The starting design was an 84-residue minibinder, modelled with its first two helices and an adjoining loop against a largely helical face of its target, a bacterial nucleotidyltransferase substrate binding protein of the HI0074 family. All structures and binding effects here were computed, and none was tested by experiment.

Target sequence: MKEVLNKRLEKLKAHYKALKDYHDFIIKLGNIYEPFEFSALSLEERAVLEAYLKRFSSVQDYLGAKIFPLLLDVKGIPYKKMSEVLSLMEKEEIINLEEWIEFRNVRNELEHDYPDEIKQALEDLKFCVENFEKIEEIIKKVFEYVS

Starting binder sequence: MSKEVENYVSYQLWIISLFFAKLKEKGKATRETLEETADMLLGGIMKNFIQGLYNDGELTKEEPEEIKEEVKKEAKKLIEETLS

Backbone model:
Amino acid sequence: MKEVLNKRLEKLKAHYKALKDYHDFIIKLGNIYEPFEFSALSLEERAVLEAYLKRFSSVQDYLGAKIFPLLLDVKGIPYKKMSEVLSLMEKEEIINLEEWIEFRNVRNELEHDYPDEIKQALEDLKFCVENFEKIEEIIKKVFEYVS
Amino acid sequence: MSKEVENYVSYQLWIISLFFAKLKEKGKATRETLEETADMLLGGIMKNFIQGLYNDGELTKEEPEEIKEEVKKEAKKLIEETLS
Repeated sequence: MKEVLNKRLEKLKAHYKALKDYHDFIIKLGNIYEPFEFSALSLEERAVLEAYLKRFSSVQDYLGAKIFPLLLDVKGIPYKKMSEVLSLMEKEEIINLEEWIEFRNVRNELEHDYPDEIKQALEDLKFCVENFEKIEEIIKKVFEYVS
Repeated sequence: MSKEVENYVSYQLWIISLFFAKLKEKGKATRETLEETADMLLGGIMKNFIQGLYNDGELTKEEPEEIKEEVKKEAKKLIEETLS
């Protein structure tokens, strides 16, 4: 069980590093969250934005499905379903449950045929970029919880 | 079904339940909209996440399909509960 935990923590670090690299790149682009500014981006730049959206969701799901249940397993804390796991994570102050739910409601695509859809997708991207630090805090608290 | 598969199924169902609650709150929960929503979630983000775990060696060859089928089965129960 401890060996499994260390392996998953190493994978979490890899997920985090990839997300951080994309975040640092995106921050350097400045204000790109309007359709006009977005349309002026290179193919490579747009690919990084798409990768960030997908990576943000993947990190959150990895935490929820792989890390949080294991934290409870290692500590010998029983649970039956995911809602209980997430409530316990909030009780331990690892997450804020309202924020956690809000992160999961974000769209994960930038390719749209209609102007209103692209505008919403860019707002979702902006939200994920602005909330990168919240993901960092959760990851830090995971490592503190097991130390 | 392994503990890992159970956890993934539970996580997927939690996500589905959030979207169903949102539809119900807006007065838009019908059998058709709930079924469409579950299908969309299984075919989109959940599919990519499950495939990623398989590619990383965290799931066996059979588990991706097992998870999808179990989530479909449990989602049908959740639809009935939401509509009742």

Helix 1 supplied most of the interface, setting Tyr11 and Trp14 around the target's Met82, while Phe49 on helix 2 lay against the target's Asp61 and Ala65. The binder's acidic Glu4, Asp56 and Glu58 faced a basic patch formed by the target's Arg8, Lys11 and Lys66. Each variant was made from and compared with the baseline, the best design up to that point.

The first mutation was leucine 53 to phenylalanine, and predicted binding weakened relative to the baseline. Leu53, on helix 2, had only grazed the target's Tyr62. The variant had no reliable placement on the target, so crowding by the larger ring was only a possible explanation.

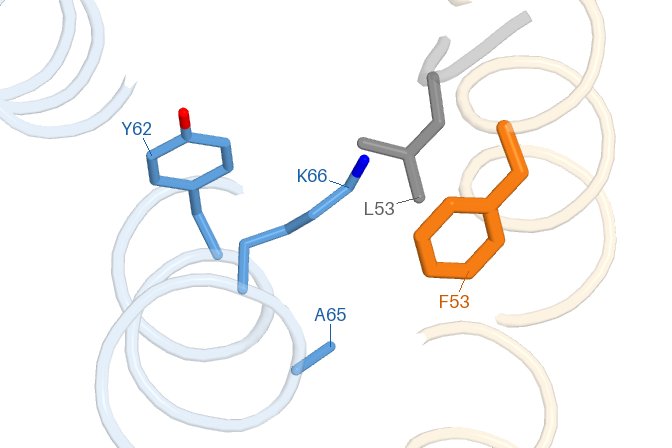
Leucine 53 to phenylalanine near the target's Tyr62, Ala65 and Lys66, with the old side chain gray, the new one orange and target residues blue. Dashes in these pictures mark polar contacts in a single prediction; the text goes by what most predictions agree on, which may be fewer bonds.

Introducing serine 10 to methionine, tyrosine 11 to leucine and glutamate 58 to tryptophan gave a steep decline in predicted binding. Ser10 had hydrogen-bonded to the backbone of target Met82 and Tyr11 to target Asp61, while Glu58 had paired with target Lys11 and Lys66. The replacements lacked the hydroxyl and carboxylate groups suited to those roles, but their separate effects were unknown.

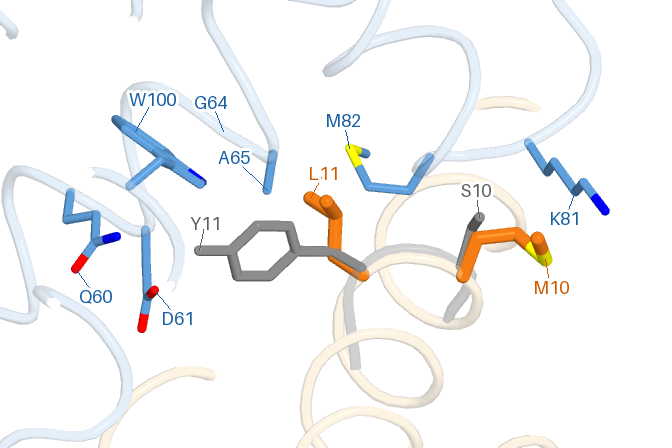
Tyrosine 11 to leucine and serine 10 to methionine, overlaid on the baseline pose near the target's Asp61, Ala65 and Met82.

The binder with aspartate 56 to isoleucine was predicted to underperform the baseline by a wide margin. Asp56, on helix 2, had formed a salt bridge with the target's Lys11. A hydrocarbon side chain offers a lysine no countercharge, which may have accounted for the loss.

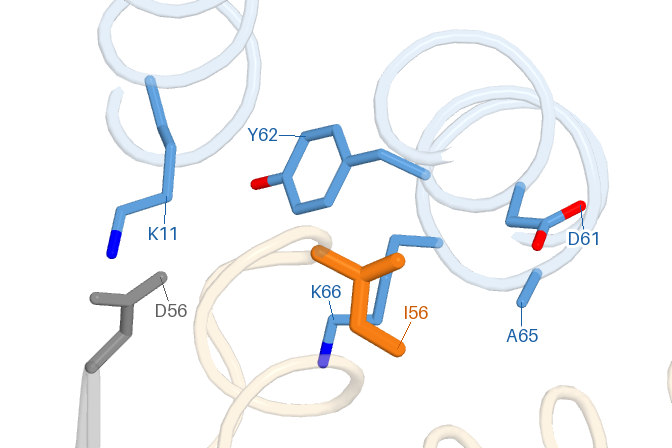
Aspartate 56 to isoleucine, overlaid on the baseline pose near the target's Lys11, Tyr62 and Lys66.

For the tyrosine 11 to glutamine variant, computed affinity was far lower than the baseline's. Besides bonding to Asp61 of the target, the tyrosine had covered its Gly64, Ala65 and Met82. Glutamine can still form hydrogen bonds, so the likelier deficit was the broad ring, a good match for the shallow surface that glycine and alanine leave on a helix.

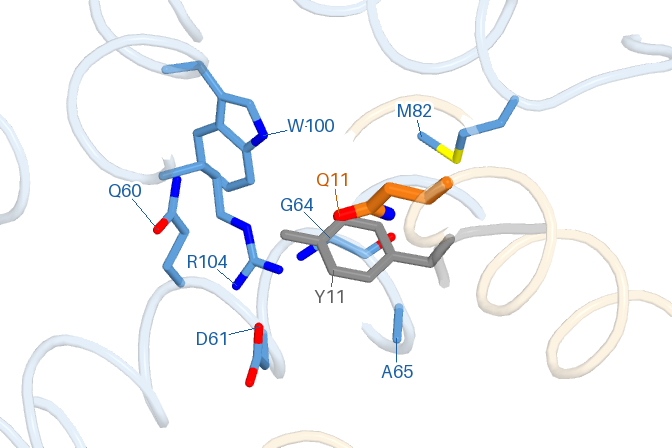
Tyrosine 11 to glutamine among the target's Asp61, Gly64, Ala65 and Met82.

The binder bearing isoleucine 45 to tryptophan was expected to hold the target less well than the baseline. Ile45, on helix 2, had rested against the target's Asn108. The indole may have been too bulky there, although no dependable model of the complex emerged to show it.

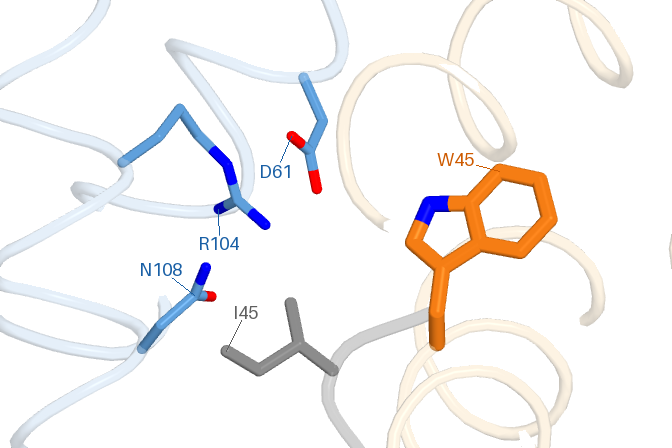
Isoleucine 45 to tryptophan beside the target's Asp61, Arg104 and Asn108.

Checked in silico, the combination of tryptophan 14 to aspartate, asparagine 48 to glutamate and aspartate 56 to glutamate looked like a downgrade. Trp14 had lain against the target's Met82, Leu86, Trp100 and Ile101, a hydrophobic patch poorly suited to a small charged group. Binder Asn48 had made no lasting contact and position 56 kept its charge, so losing the tryptophan was a plausible but unproven cause.

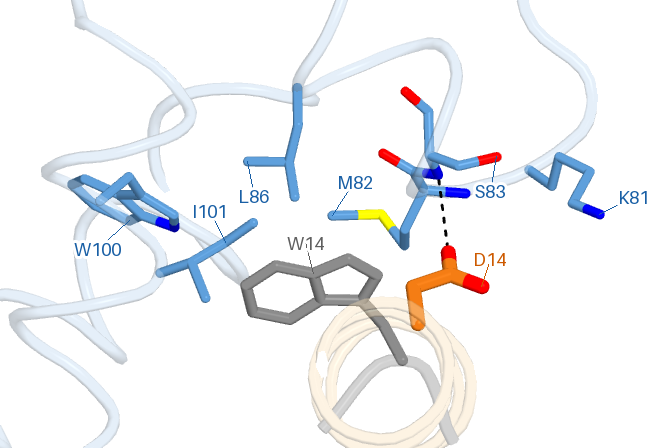
Tryptophan 14 to aspartate among the target's Met82, Leu86, Trp100 and Ile101.

With glutamate 4 to glutamine, tyrosine 8 to isoleucine and glutamate 58 to arginine, the prediction was greatly weakened binding. Glu4 had paired with target Arg8, Tyr8 had contacted target Ala65 and Lys66, and Glu58 had engaged the nearby lysines. Removing one acid and reversing another probably made the binder less complementary to the basic patch, though no single mutation could be blamed.

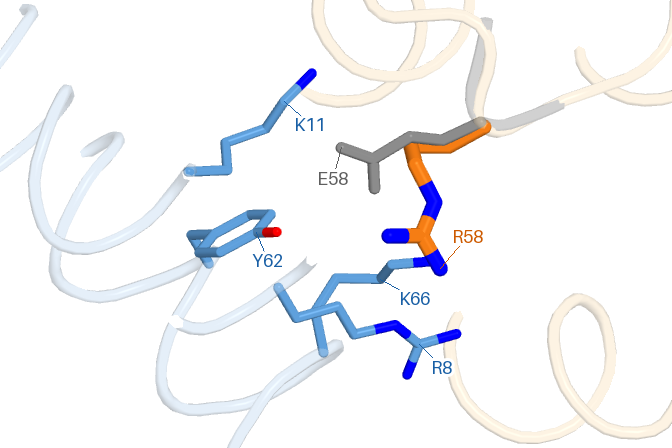
Glutamate 58 to arginine, overlaid on the baseline pose near the target's Arg8, Lys11 and Lys66.

Changing tyrosine 8 to tryptophan brought a large drop in predicted binding. From helix 1, Tyr8 had leaned on the target's Ala65 and Lys66 and hydrogen-bonded to that lysine. The larger ring system may not have fitted, but its placement was uncertain.

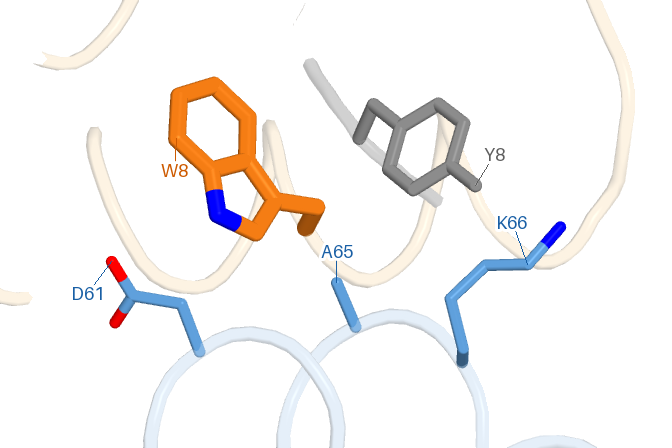
Tyrosine 8 to tryptophan, overlaid on the baseline pose near the target's Asp61, Ala65 and Lys66.

The binder with asparagine 7 to glutamine, lysine 22 to arginine and phenylalanine 49 to tyrosine fell far short of the baseline in predicted binding. Asn7 had touched target Pro69, Lys22 had just brushed target Asn105, and Phe49 had covered target Asp61 and Ala65. Each mutation was conservative but added bulk, perhaps more than the interface could accommodate.

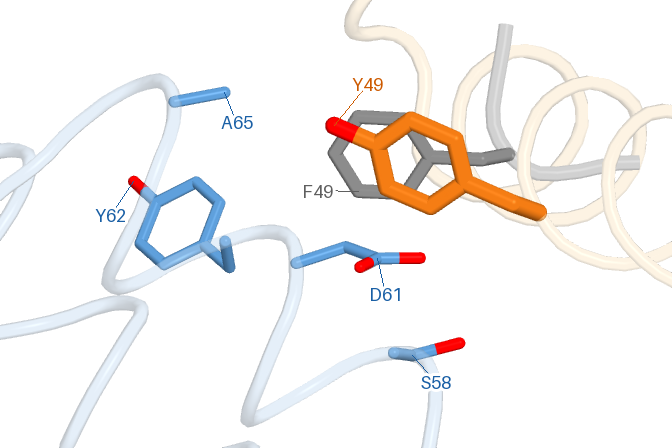
Phenylalanine 49 to tyrosine beside the target's Ser58, Asp61, Tyr62 and Ala65.

Modelled affinity was much lower for the variant combining tyrosine 8 to phenylalanine, serine 10 to alanine and leucine 53 to isoleucine. It lacked the hydroxyls that had bonded to target Lys66 and the backbone of target Met82, and it reshaped the side chain next to target Tyr62. These effects could not be separated.

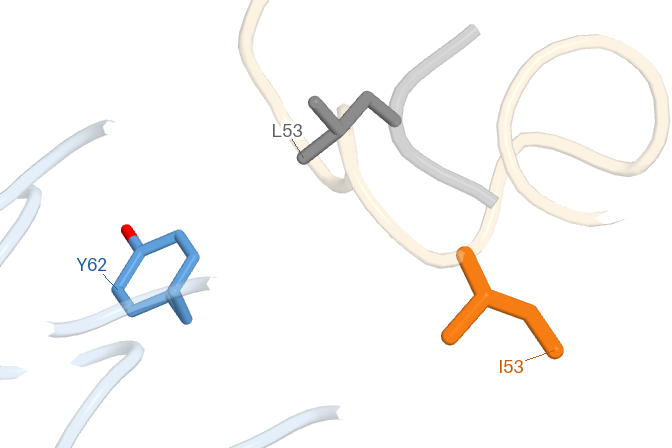
Leucine 53 to isoleucine, overlaid on the baseline pose near the target's Tyr62.

The binder bearing glutamate 4 to lysine, asparagine 7 to aspartate and tyrosine 11 to arginine was predicted to stick far worse than the baseline. A positive charge replaced the partner of target Arg8, and charged groups replaced residues that had nestled against target Pro69 and Met82. Repulsion and the cost of burying charge may both have contributed.

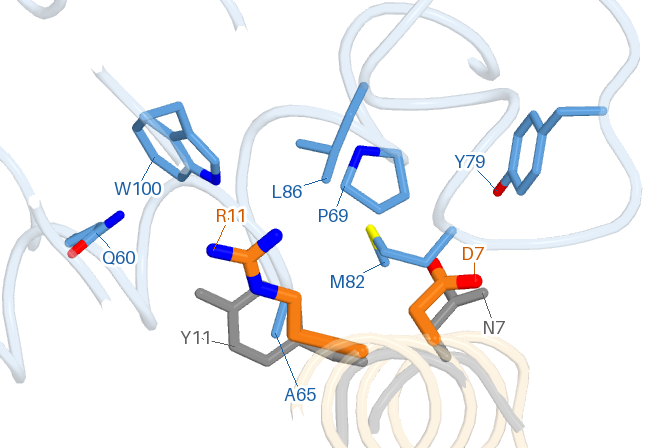
Tyrosine 11 to arginine and asparagine 7 to aspartate, overlaid on the baseline pose near the target's Ala65, Pro69, Tyr79 and Met82.

In the calculations, aspartate 56 to tyrosine looked like a severe downgrade. Like isoleucine before it, tyrosine removed the charge that had paired with the target's Lys11. Similar results from such different side chains suggested that the acid itself mattered.

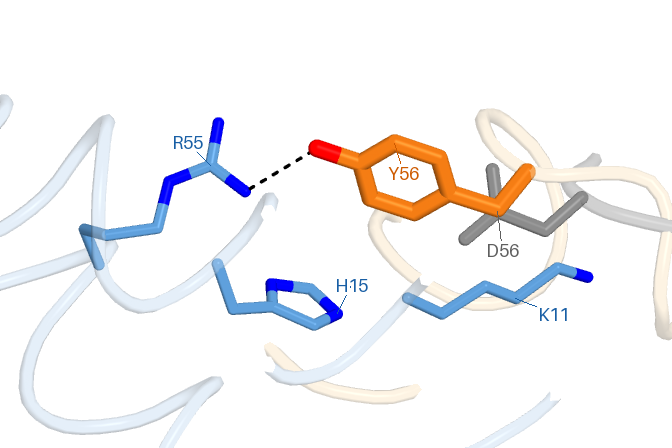
Aspartate 56 to tyrosine beside the target's Lys11, His15 and Arg55.

For glutamate 4 to serine, the computed verdict was weaker binding than the baseline's. Serine is short and neutral, so this position near the start of helix 1 could no longer form a salt bridge with the target's Arg8, a likely reason for the decline.

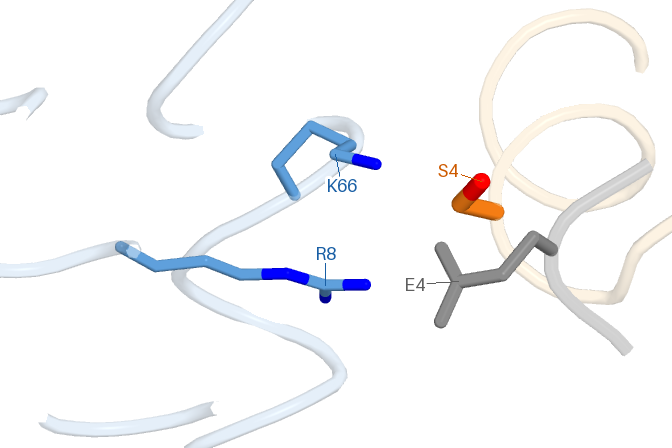
Glutamate 4 to serine beside the target's Arg8 and Lys66.

Introducing asparagine 7 to methionine, tyrosine 8 to phenylalanine and tyrosine 11 to histidine produced a sharp fall in predicted binding. The original residues had followed the target helix running through Asp61, Ala65, Lys66 and Pro69. Histidine's smaller ring may have covered less of it, but as with every variant so far, the bound arrangement was uncertain and the starting design remained the baseline.

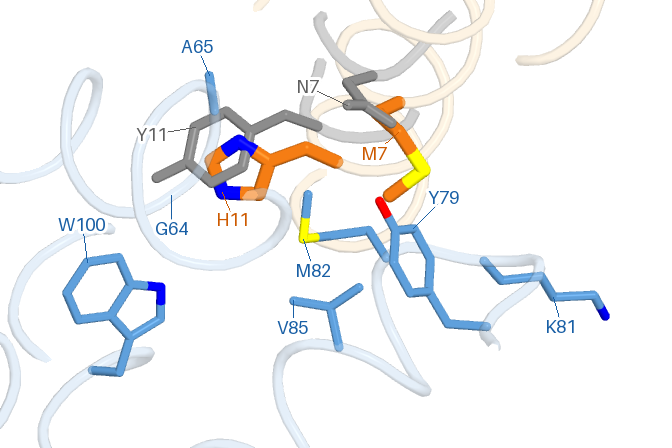
Tyrosine 11 to histidine and asparagine 7 to methionine near the target's Gly64, Ala65, Tyr79 and Met82.

The binder with glutamate 4 to aspartate was predicted to outbind the baseline by a wide margin. Both acids formed a salt bridge with the target's Arg8, so the contacts alone did not explain the gain. One possibility was that the shorter side chain gave up less freedom on pairing. Asp4 was carried forward in the new baseline.

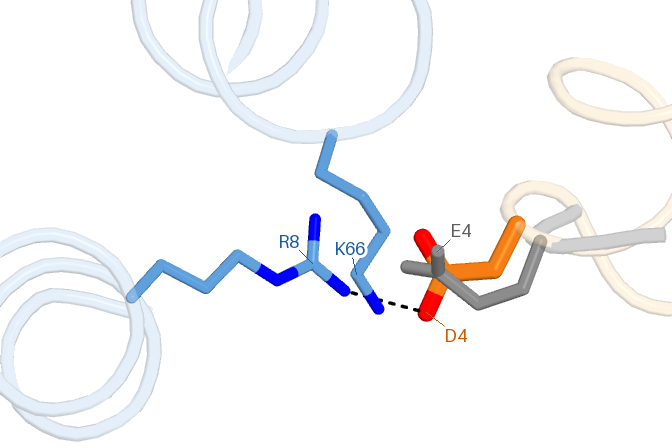
Glutamate 4 to aspartate beside the target's Arg8 and Lys66.

The tyrosine 8 to phenylalanine variant had a far lower computed affinity than this baseline. Phe8 still touched the target's Ala65 but lost both the packing and the hydrogen bond with its Lys66. That lysine formed a new salt bridge with binder Asp4, which apparently did not compensate.

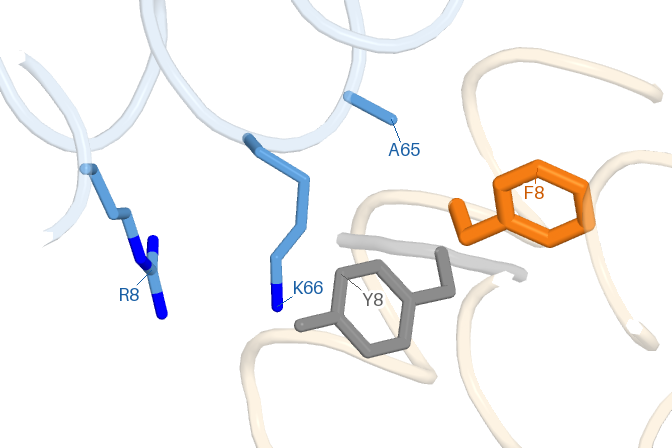
Tyrosine 8 to phenylalanine beside the target's Arg8, Ala65 and Lys66.

The binder bearing lysine 22 to asparagine, methionine 40 to leucine and phenylalanine 49 to lysine was expected to grip the target less well than the baseline. Position 22 made no persistent contact before or after, while Leu40 reached target His112. Lys49 traded aromatic packing for a salt bridge with target Asp61, but lay close to the like charge of target Arg104. Binder Tyr8 also lost its hydrogen bond, and these costs seemed to outweigh new packing elsewhere.

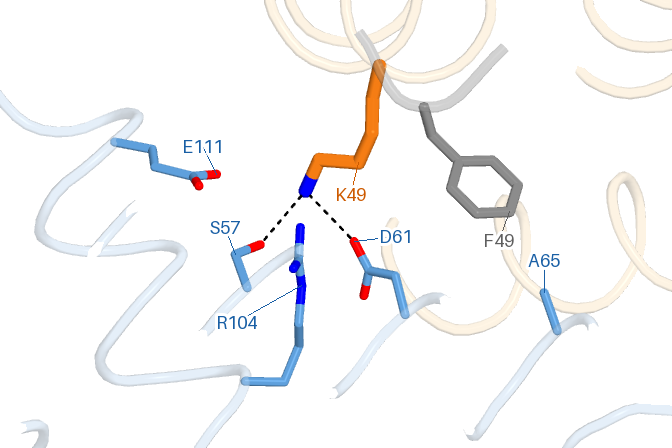
Phenylalanine 49 to lysine among the target's Asp61, Ala65, Arg104 and Glu111.

Checked in silico, tyrosine 8 to isoleucine looked like a major upgrade. Ile8 lay against the target's Lys66 without a hydrogen bond, and the binder's Lys3, Ile45 and Phe49 gained contacts with target Asp73, Glu111 and Tyr62, respectively. The bond was therefore dispensable. Since phenylalanine and tryptophan had both fared badly, the advantage may have come from a compact shape that kept touching the lysine while letting the helices settle. Ile8 joined Asp4 in the baseline, although the same mutation had earlier been part of a much poorer combination.

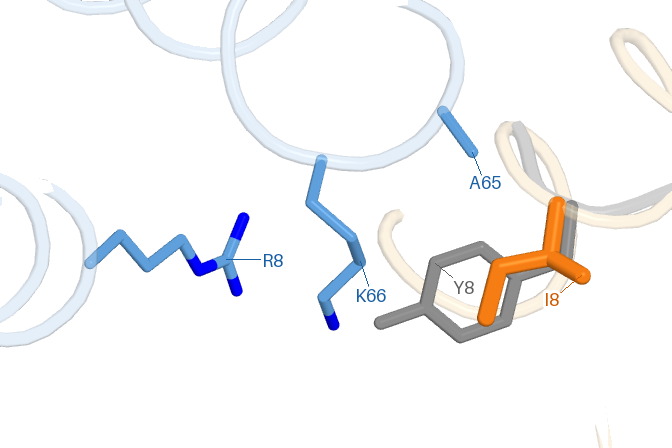
Tyrosine 8 to isoleucine beside the target's Arg8, Ala65 and Lys66.

With tyrosine 11 to tryptophan, isoleucine 45 to phenylalanine and isoleucine 50 to valine, predicted binding improved relative to the baseline. Trp11 preserved the tyrosine's packing and its hydrogen bond to target Asp61, and extended to target Gln60 and Trp100. Phe45 gave up target Glu111 and only skimmed Asp61, while position 50 still had no stable contact. Binder Phe19 came to rest on target Arg104 as Trp14 left it, and Lys3 and Glu58 of the binder lost some packing. The broader indole was a plausible source of the gain, but it was never tested alone, and all three mutations were kept.

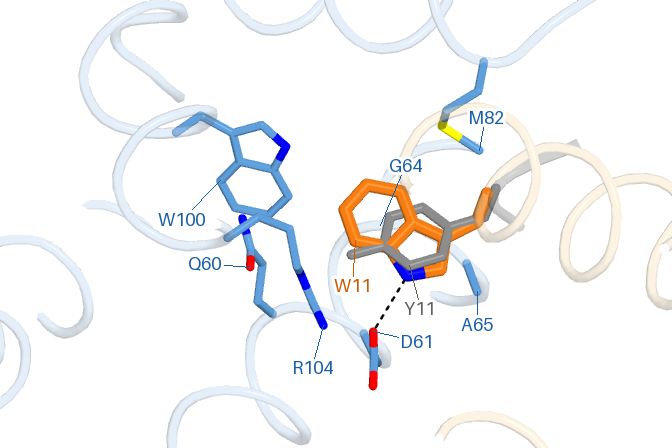
Tyrosine 11 to tryptophan among the target's Gln60, Asp61, Met82 and Trp100.

The best design overall thus carried Asp4, Ile8, Trp11, Phe45 and Val50. It had a confidently modelled interface and was predicted to bind far better than the start.

Final binder sequence: MSKDVENIVSWQLWIISLFFAKLKEKGKATRETLEETADMLLGGFMKNFVQGLYNDGELTKEEPEEIKEEVKKEAKKLIEETLS

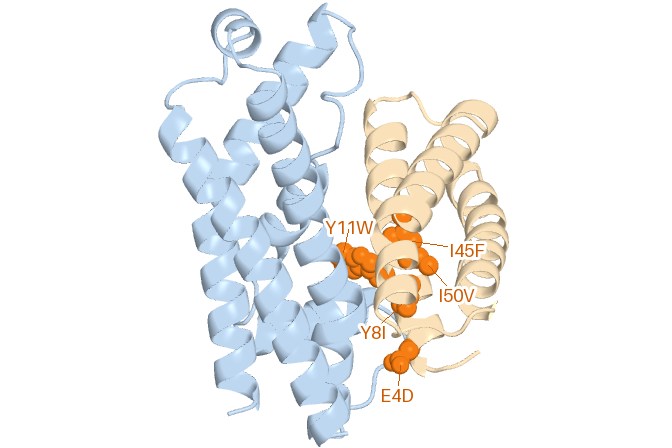
The whole final complex, with the target pale blue, the binder pale orange and the side chains that differ from the start as orange spheres.

Taken together, the predictions favored an aromatic center on binder helix 1. Position 11 suited a large ring able to donate a hydrogen bond to target Asp61, and Trp14 covered the target's Met82, Leu86, Trp100 and Ile101. Around them, binder Ser10 bonded to the target backbone, and Ile15, Leu18 and Phe19 lined target Arg104. On helix 2, Phe49 and Leu53 provided nonpolar surface against target Tyr62.

At the basic patch, the predictions favored aspartate at binder position 4 for target Arg8, aspartate at 56 for target Lys11, and glutamate at 58 with isoleucine at 8 for target Lys66. They argued against neutral residues at 4 or 56, phenylalanine or tryptophan at 8, glutamine at 11, tryptophan at 45 and phenylalanine at 53. Replacing Ser10, Trp14, Phe49 or Glu58 also looked unfavorable, though that evidence came only from combined mutations.